Client: Which surface of the target does this minibinder cover?

Consultant: It covers several strands and their neighbouring loops on bacterial FabZ, the 3-hydroxyacyl-[acyl-carrier-protein] dehydratase. All structures and outcomes here are computed, and none has been tested experimentally.

Client: The target sequence is: MDISEIMAMLPHRYPFLMIDRVLELTPGQRVVALKNVTINEPHFTGHFPGQPVMPGVLVVEAIAQACGVMAMSAHPSFKERPLFLLGLDGIRFRQPIRPGDQLRITVVKASERRGIWFFEADVTVDGKTVVEGKVMATVIVDKPGSTP

The 93-residue starting binder, our first reference, is: GKEDKEKLEKIIKKLIKAVMAYADDDDEKMYKYFKEAIKLGEKFSKKLAEYLRNSYKYIREKIEEGDDEETNLKTAHQLIKAIDEVRMLVYSQ

The two are predicted to dock like this:
């Protein structure tokens, strides 16, 4: 799955679209996505001057986008709806991620029940885990107006 | 403060139990855990307790509307959103 196919499925655009390619996809079950971390990404202007390190929150965003591709491939009615994703037991950041790293993002569905997805995520660089965790997610649905 | 963070973490734990019960098709346990979260919220602040009560009312209404995919998504979204709102309060402590 190339970037044009990803953009047809996800609503995200520059500079917030993180994943560049889908390497493997079993609809609703498993996805392997690729993120090339480059020096030209806007968040490196401030994170951190002279010491570029990819922010952990953006790695979680990349995981969420990979989850989105996997879930939407099995549920076309959810196409272009963003996911609301939370860590279940926290997400472990084992090594810093820097420009020049290629993130291999593996997401496996553990279960899906009543509009809630439970996923296991593993992110590797050069075959070594840099981020891992269990997450839960749902599709963001339209209001009516503000909730209480 | 440290005491306020502990109160909020207890509320989060109850809400996670509610989510897990809902996902396991146990609506009665979900209601029980959510009501326990509201009770703990009353000990934290009026504003939080009112937010949680309104979230609970919305969730009950959606479950009573049916068990179709779109209604389940609305229920699931509100359950997870409630956890996120309390987690945001933890960060402001």
């Amino acid at each position: 799955m190339d970037i044009s196919e990803i953009m047809a499925m996800l609503p995200h655009r520059y500079p917030f679209l993180m994943i560049d390619r889908v390497l493997e996809l079993t609809p609703g079950q498993r996805v392997v996505a690729l993120k090339n971390v480059t020096i030209n990404e806007p968040h490196f202007t401030g994170h951190f001057p002279g010491q570029p390190v990819m922010p952990g929150v953006l790695v979680v965003e990349a995981i969420a986008q990979a989850c989105g591709v996997m879930a939407m491939s099995a549920h076309p009615s959810f196409k272009e709806r963003p996911l609301f994703l939370l860590g279940l037991d926290g997400i472990r950041f084992r090594q810093p991620i820097r420009p020049g790293d290629q993130l291999r993002i593996t997401v496996v569905k553990a279960s899906e029940r009543r509009g809630i997805w439970f996923f296991e995520a593993d992110v590797t660089v050069d075959g070594k885990t840099v981020v891992e965790g269990k997450v839960m997610a749902t599709v963001i649905v339209d209001k009516p107006g503000s909730t209480p | 403060g440290k005491e306020d963070k502990e109160k909020l973490e207890k509320i989060i734990k109850k809400l996670i139990k509610a989510v897990m019960a809902y996902a396991d098709d146990d609506d009665e346990k979900m209601y029980k855990y959510f009501k326990e979260a509201i009770k703990l919220g009353e000990k934290f602040s009026k504003k939080l307790a009112e937010y949680l009560r309104n979230s609970y009312k919305y969730i009950r209404e959606k479950i009573e509307e049916g068990d179709d995919e779109e209604t389940n998504l609305k229920t699931a979204h509100q359950l997870i959103k409630a956890i996120d709102e309390v987690r945001m309060l933890v960060y402001s402590q």

What does the mutation D84→N in helix 4 do?

Consultant: Computed binding is essentially unchanged. Binder D84 lies against target F84 and L86, while the neutral asparagine only grazes L86. Helix 1 gains contacts as helix 4 loses some, which may balance out. The reference stays.

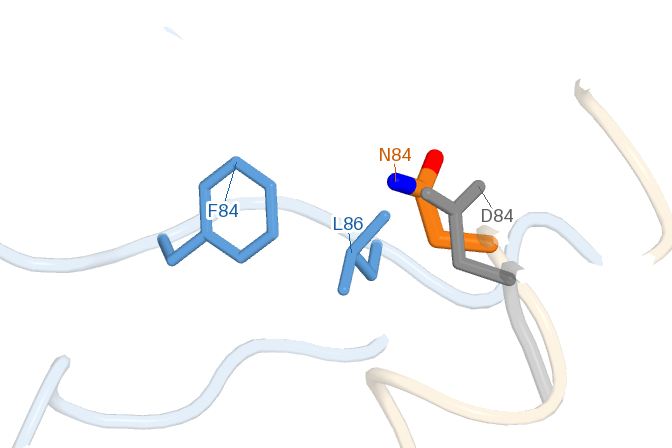
D84→N beside target F84 and L86, with the old side chain gray, the new one orange and target residues blue. Dashes in these pictures mark polar contacts in a single prediction; a bond that most other predictions lack is treated as absent in the text.

Client: And E70→S, in the same helix?

Consultant: It scores level with the reference and is not kept. Serine gives up the salt bridge to target R81, suggesting that this pairing contributes little.

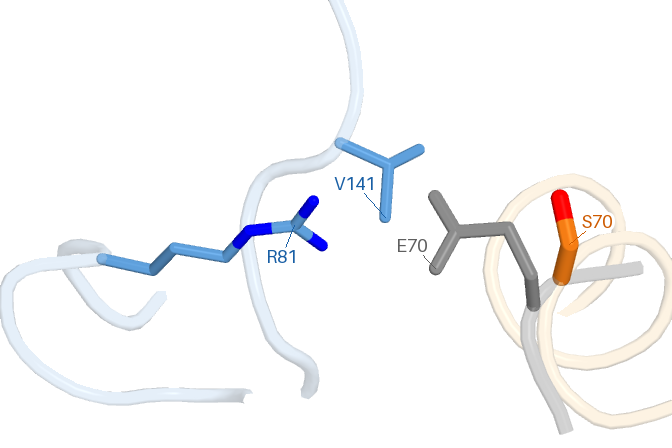
E70→S with target R81 and V141.

Client: What about Y51→I/L73→N/Q78→L?

Consultant: The variant ties, so nothing carries forward. Binder position 51, in helix 3, loses target P148. In helix 4, position 73 keeps target V141 but loses F78 and G115, and position 78 makes no lasting contact either way. New contacts, including a salt bridge from binder D67 to target R114, may compensate.

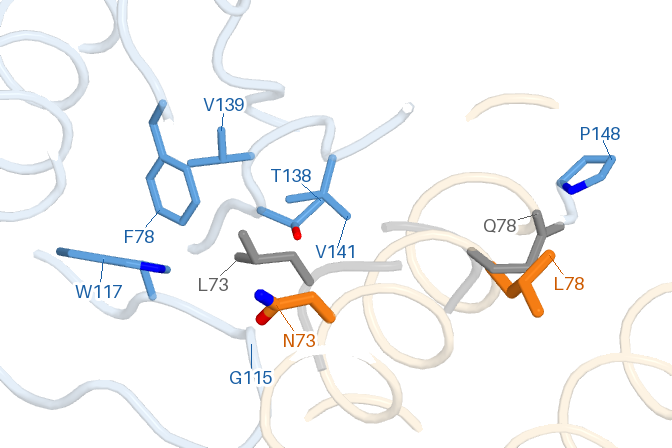
L73→N and Q78→L with target residues including F78, G115, V141 and P148.

Client: N54→Y, in helix 3?

Consultant: The calculation has no real preference, and the reference stands. Asparagine only brushes target P148, and the larger tyrosine finds no stable partner.

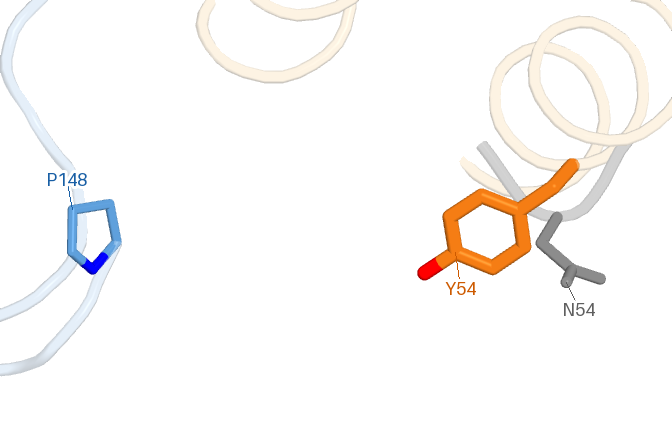
N54→Y with target P148.

Client: How does Y22→V in helix 1 fare?

Consultant: It scores far below the reference. Binder Y22 rests against target R114 and I116 and hydrogen-bonds with R114. With valine, the binder cannot be placed reliably, perhaps because a short, branched side chain cannot cover the same surface.

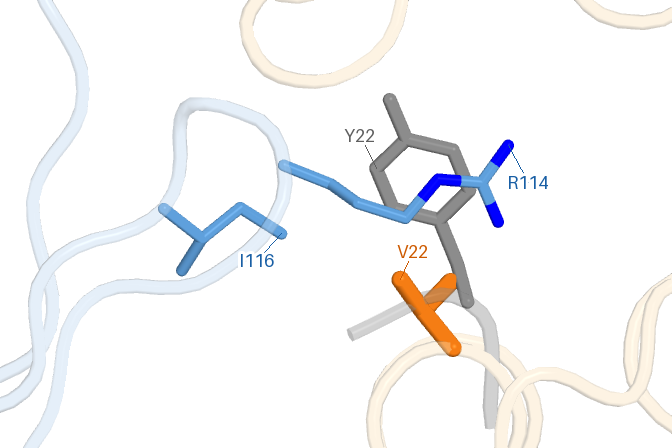
Y22→V laid onto the reference pose, with target R114 and I116.

Client: And V19→K/L73→F/I83→L?

Consultant: Computed binding goes down sharply, and the binding position becomes uncertain. Binder V19 lightly touches target I116 and M136, L73 meets target F78, G115 and V141, and I83 meets target L86. Lysine's charge could be costly in those nonpolar surroundings, but no mutation is isolated.

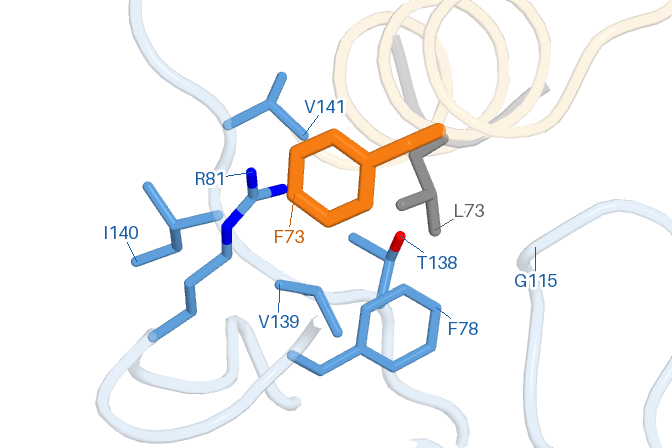
L73→F laid onto the reference pose, with target residues including F78, G115 and V141.

Client: What happens with Y51→F/E69→W/K74→I?

Consultant: It underperforms in silico. Binder W69 settles against target F78, but F51 loses target P148, and binder positions 74 and 77 loosen or lose their hold on target V141. Those losses may outweigh the added aromatic contact.

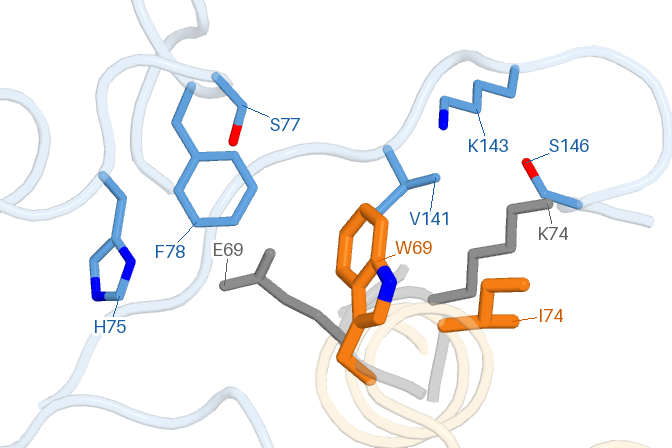
E69→W and K74→I with target residues including H75, F78 and V141.

Client: I16→V/D84→Y?

Consultant: It scores about the same and is not adopted. Binder position 16 still touches the target only lightly, and tyrosine meets target F84 and L86 as aspartate does. Position 84 appears tolerant.

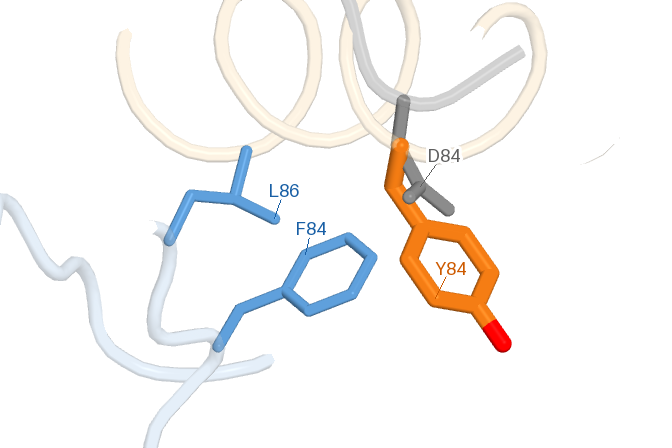
D84→Y with target F84 and L86.

Client: What about Y22→L/E50→K/V86→A?

Consultant: The calculation strongly disfavors it and finds no dependable placement. Binder E50 and V86 have no regular target contacts, so losing the Y22 ring is the likeliest cause, though the other mutations could affect the fold.

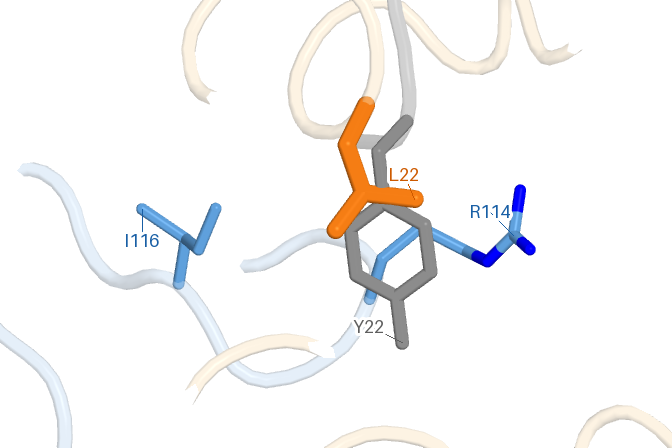
Y22→L with target R114 and I116.

Client: And Y22→M alone?

Consultant: It is far inferior by the score, again without a trustworthy pose. Methionine is hydrophobic but flexible, which suggests that the surface of target R114 and I116 needs a particular shape as well as nonpolar character.

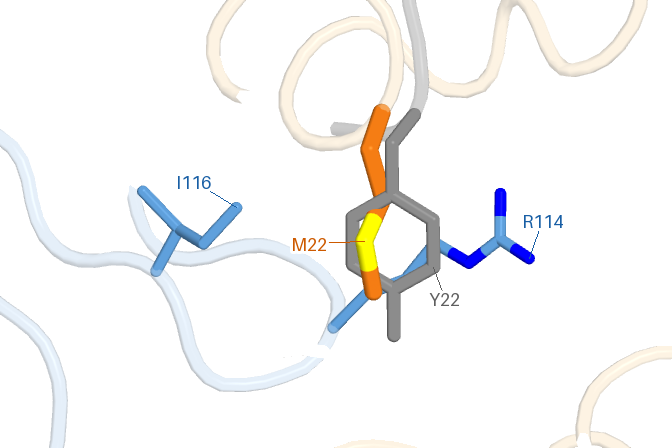
Y22→M with target R114 and I116.

Client: How about Y22→F/D25→G/I80→Y?

Consultant: This variant outperforms the reference in silico and replaces it. Binder F22 retains the packing against target R114 and I116 and its own backbone hydrogen bond to R114, so the hydroxyl seems dispensable. G25, in a binder loop, gives up a salt bridge to R114. Binder Y80 lays a ring against hydrophobic target F84 and L86 while losing T138, and helix 1 gains contact with target I116 and M136. The credit cannot be assigned to one mutation.

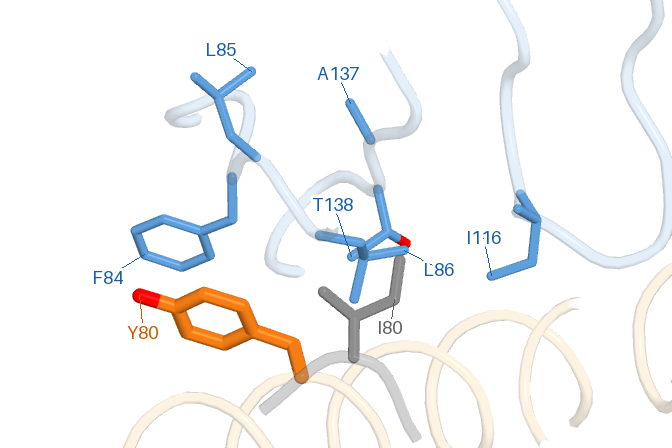
I80→Y with target residues including F84, L86 and T138.

Client: From there, what does A23→V/D67→L/Y80→K do?

Consultant: Computed binding goes down steeply. Binder V23 still meets target I116 and F118, but L67 loses the salt bridge to target R114, and K80 brings a charge against target F84 and L86. Either change could hurt, as could valine's extra bulk.

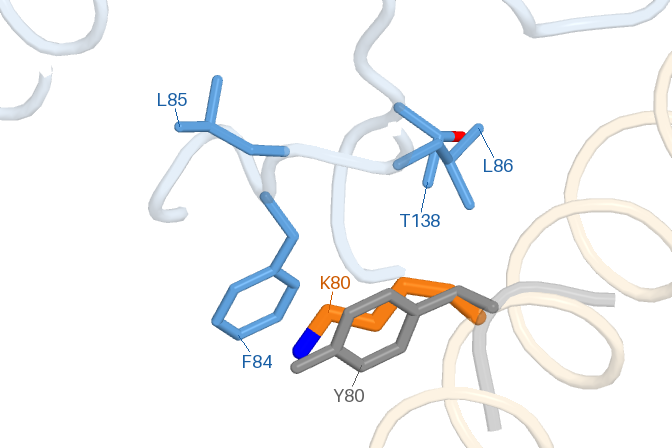
Y80→K with target F84, L85, L86 and T138.

Client: And H77→T, in helix 4?

Consultant: It scores above the reference and is carried forward. Both side chains contact target I140 and D142, but threonine trades histidine's hydrogen bond to D142 for one to the backbone of target V141. A hydroxyl on a short side chain may anchor this loop more snugly.

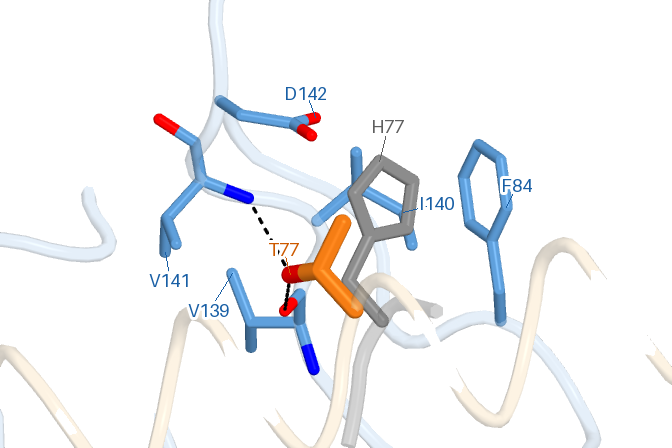
H77→T with target residues including I140, V141 and D142.

Client: What about F22→R?

Consultant: It is inferior by the score, so F22 stays. Arginine still lies along target R114 and I116, but the backbone hydrogen bond disappears, and its positive charge probably repels R114.

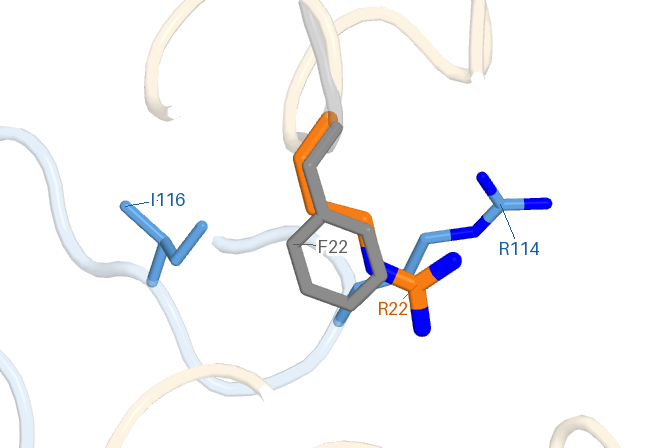
F22→R with target R114 and I116.

Client: And Y51→N/L73→Y?

Consultant: The calculation favors it, making it the new reference. Binder N51 gives up only a faint contact with target P148. Binder Y73 keeps target F78 and V141, adds G115 and V139, and hydrogen-bonds to E112 and W117. A ring with a polar tip plausibly explains the gain, although neither mutation is tried alone.

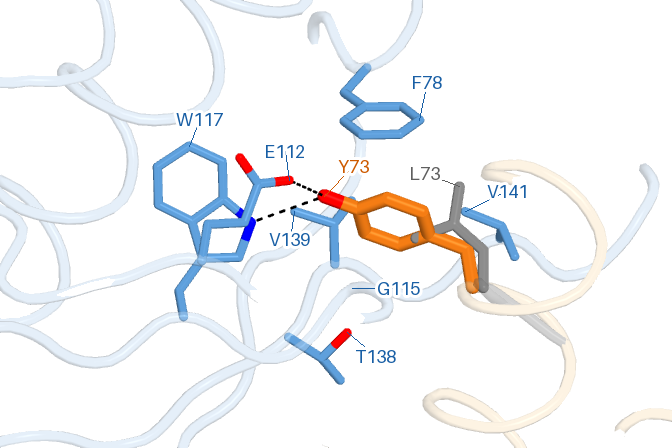
L73→Y with target residues including F78, E112, W117 and V141.

Client: Which design comes out best overall?

Consultant: That last variant, whose predicted binding is far above the start's, with a confidently modelled interface. It carries Y22→F/D25→G/Y51→N/L73→Y/H77→T/I80→Y.

Its sequence is: GKEDKEKLEKIIKKLIKAVMAFADGDDEKMYKYFKEAIKLGEKFSKKLAENLRNSYKYIREKIEEGDDEETNYKTATQLYKAIDEVRMLVYSQ

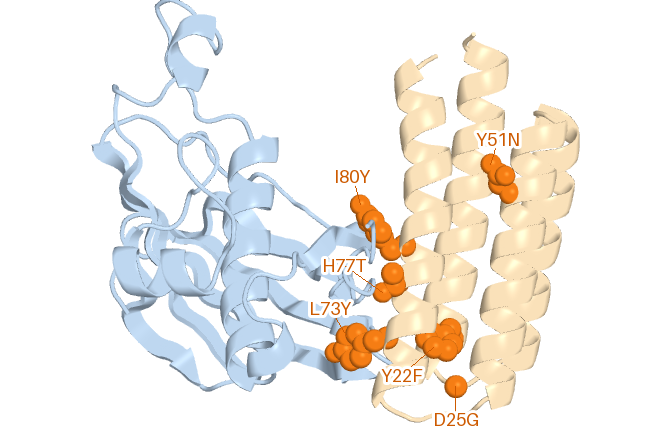
The final complex, with the target pale blue, the binder pale orange and side chains that differ from the start as orange spheres.

Client: So what does this target want from a binder?

Consultant: The predictions favor an aromatic ring at binder position 22, against target R114 and I116, with nonpolar neighbours covering target I116, F118 and M136. On helix 4, they favor threonine at 77 for bonding to the target backbone. Tyrosines at 73 and 80 also fit, though that evidence comes from combined mutations. Acidic binder residues D24, D27 and D67 pair with target R113 or R114, while binder positions 54, 70 and 84 tolerate the substitutions tried.

The calculations disfavor aliphatic or positive side chains at binder position 22. Less certainly, they argue against lysine at 19 or 80, where it faces hydrophobic surface, and against removing the acid at 67.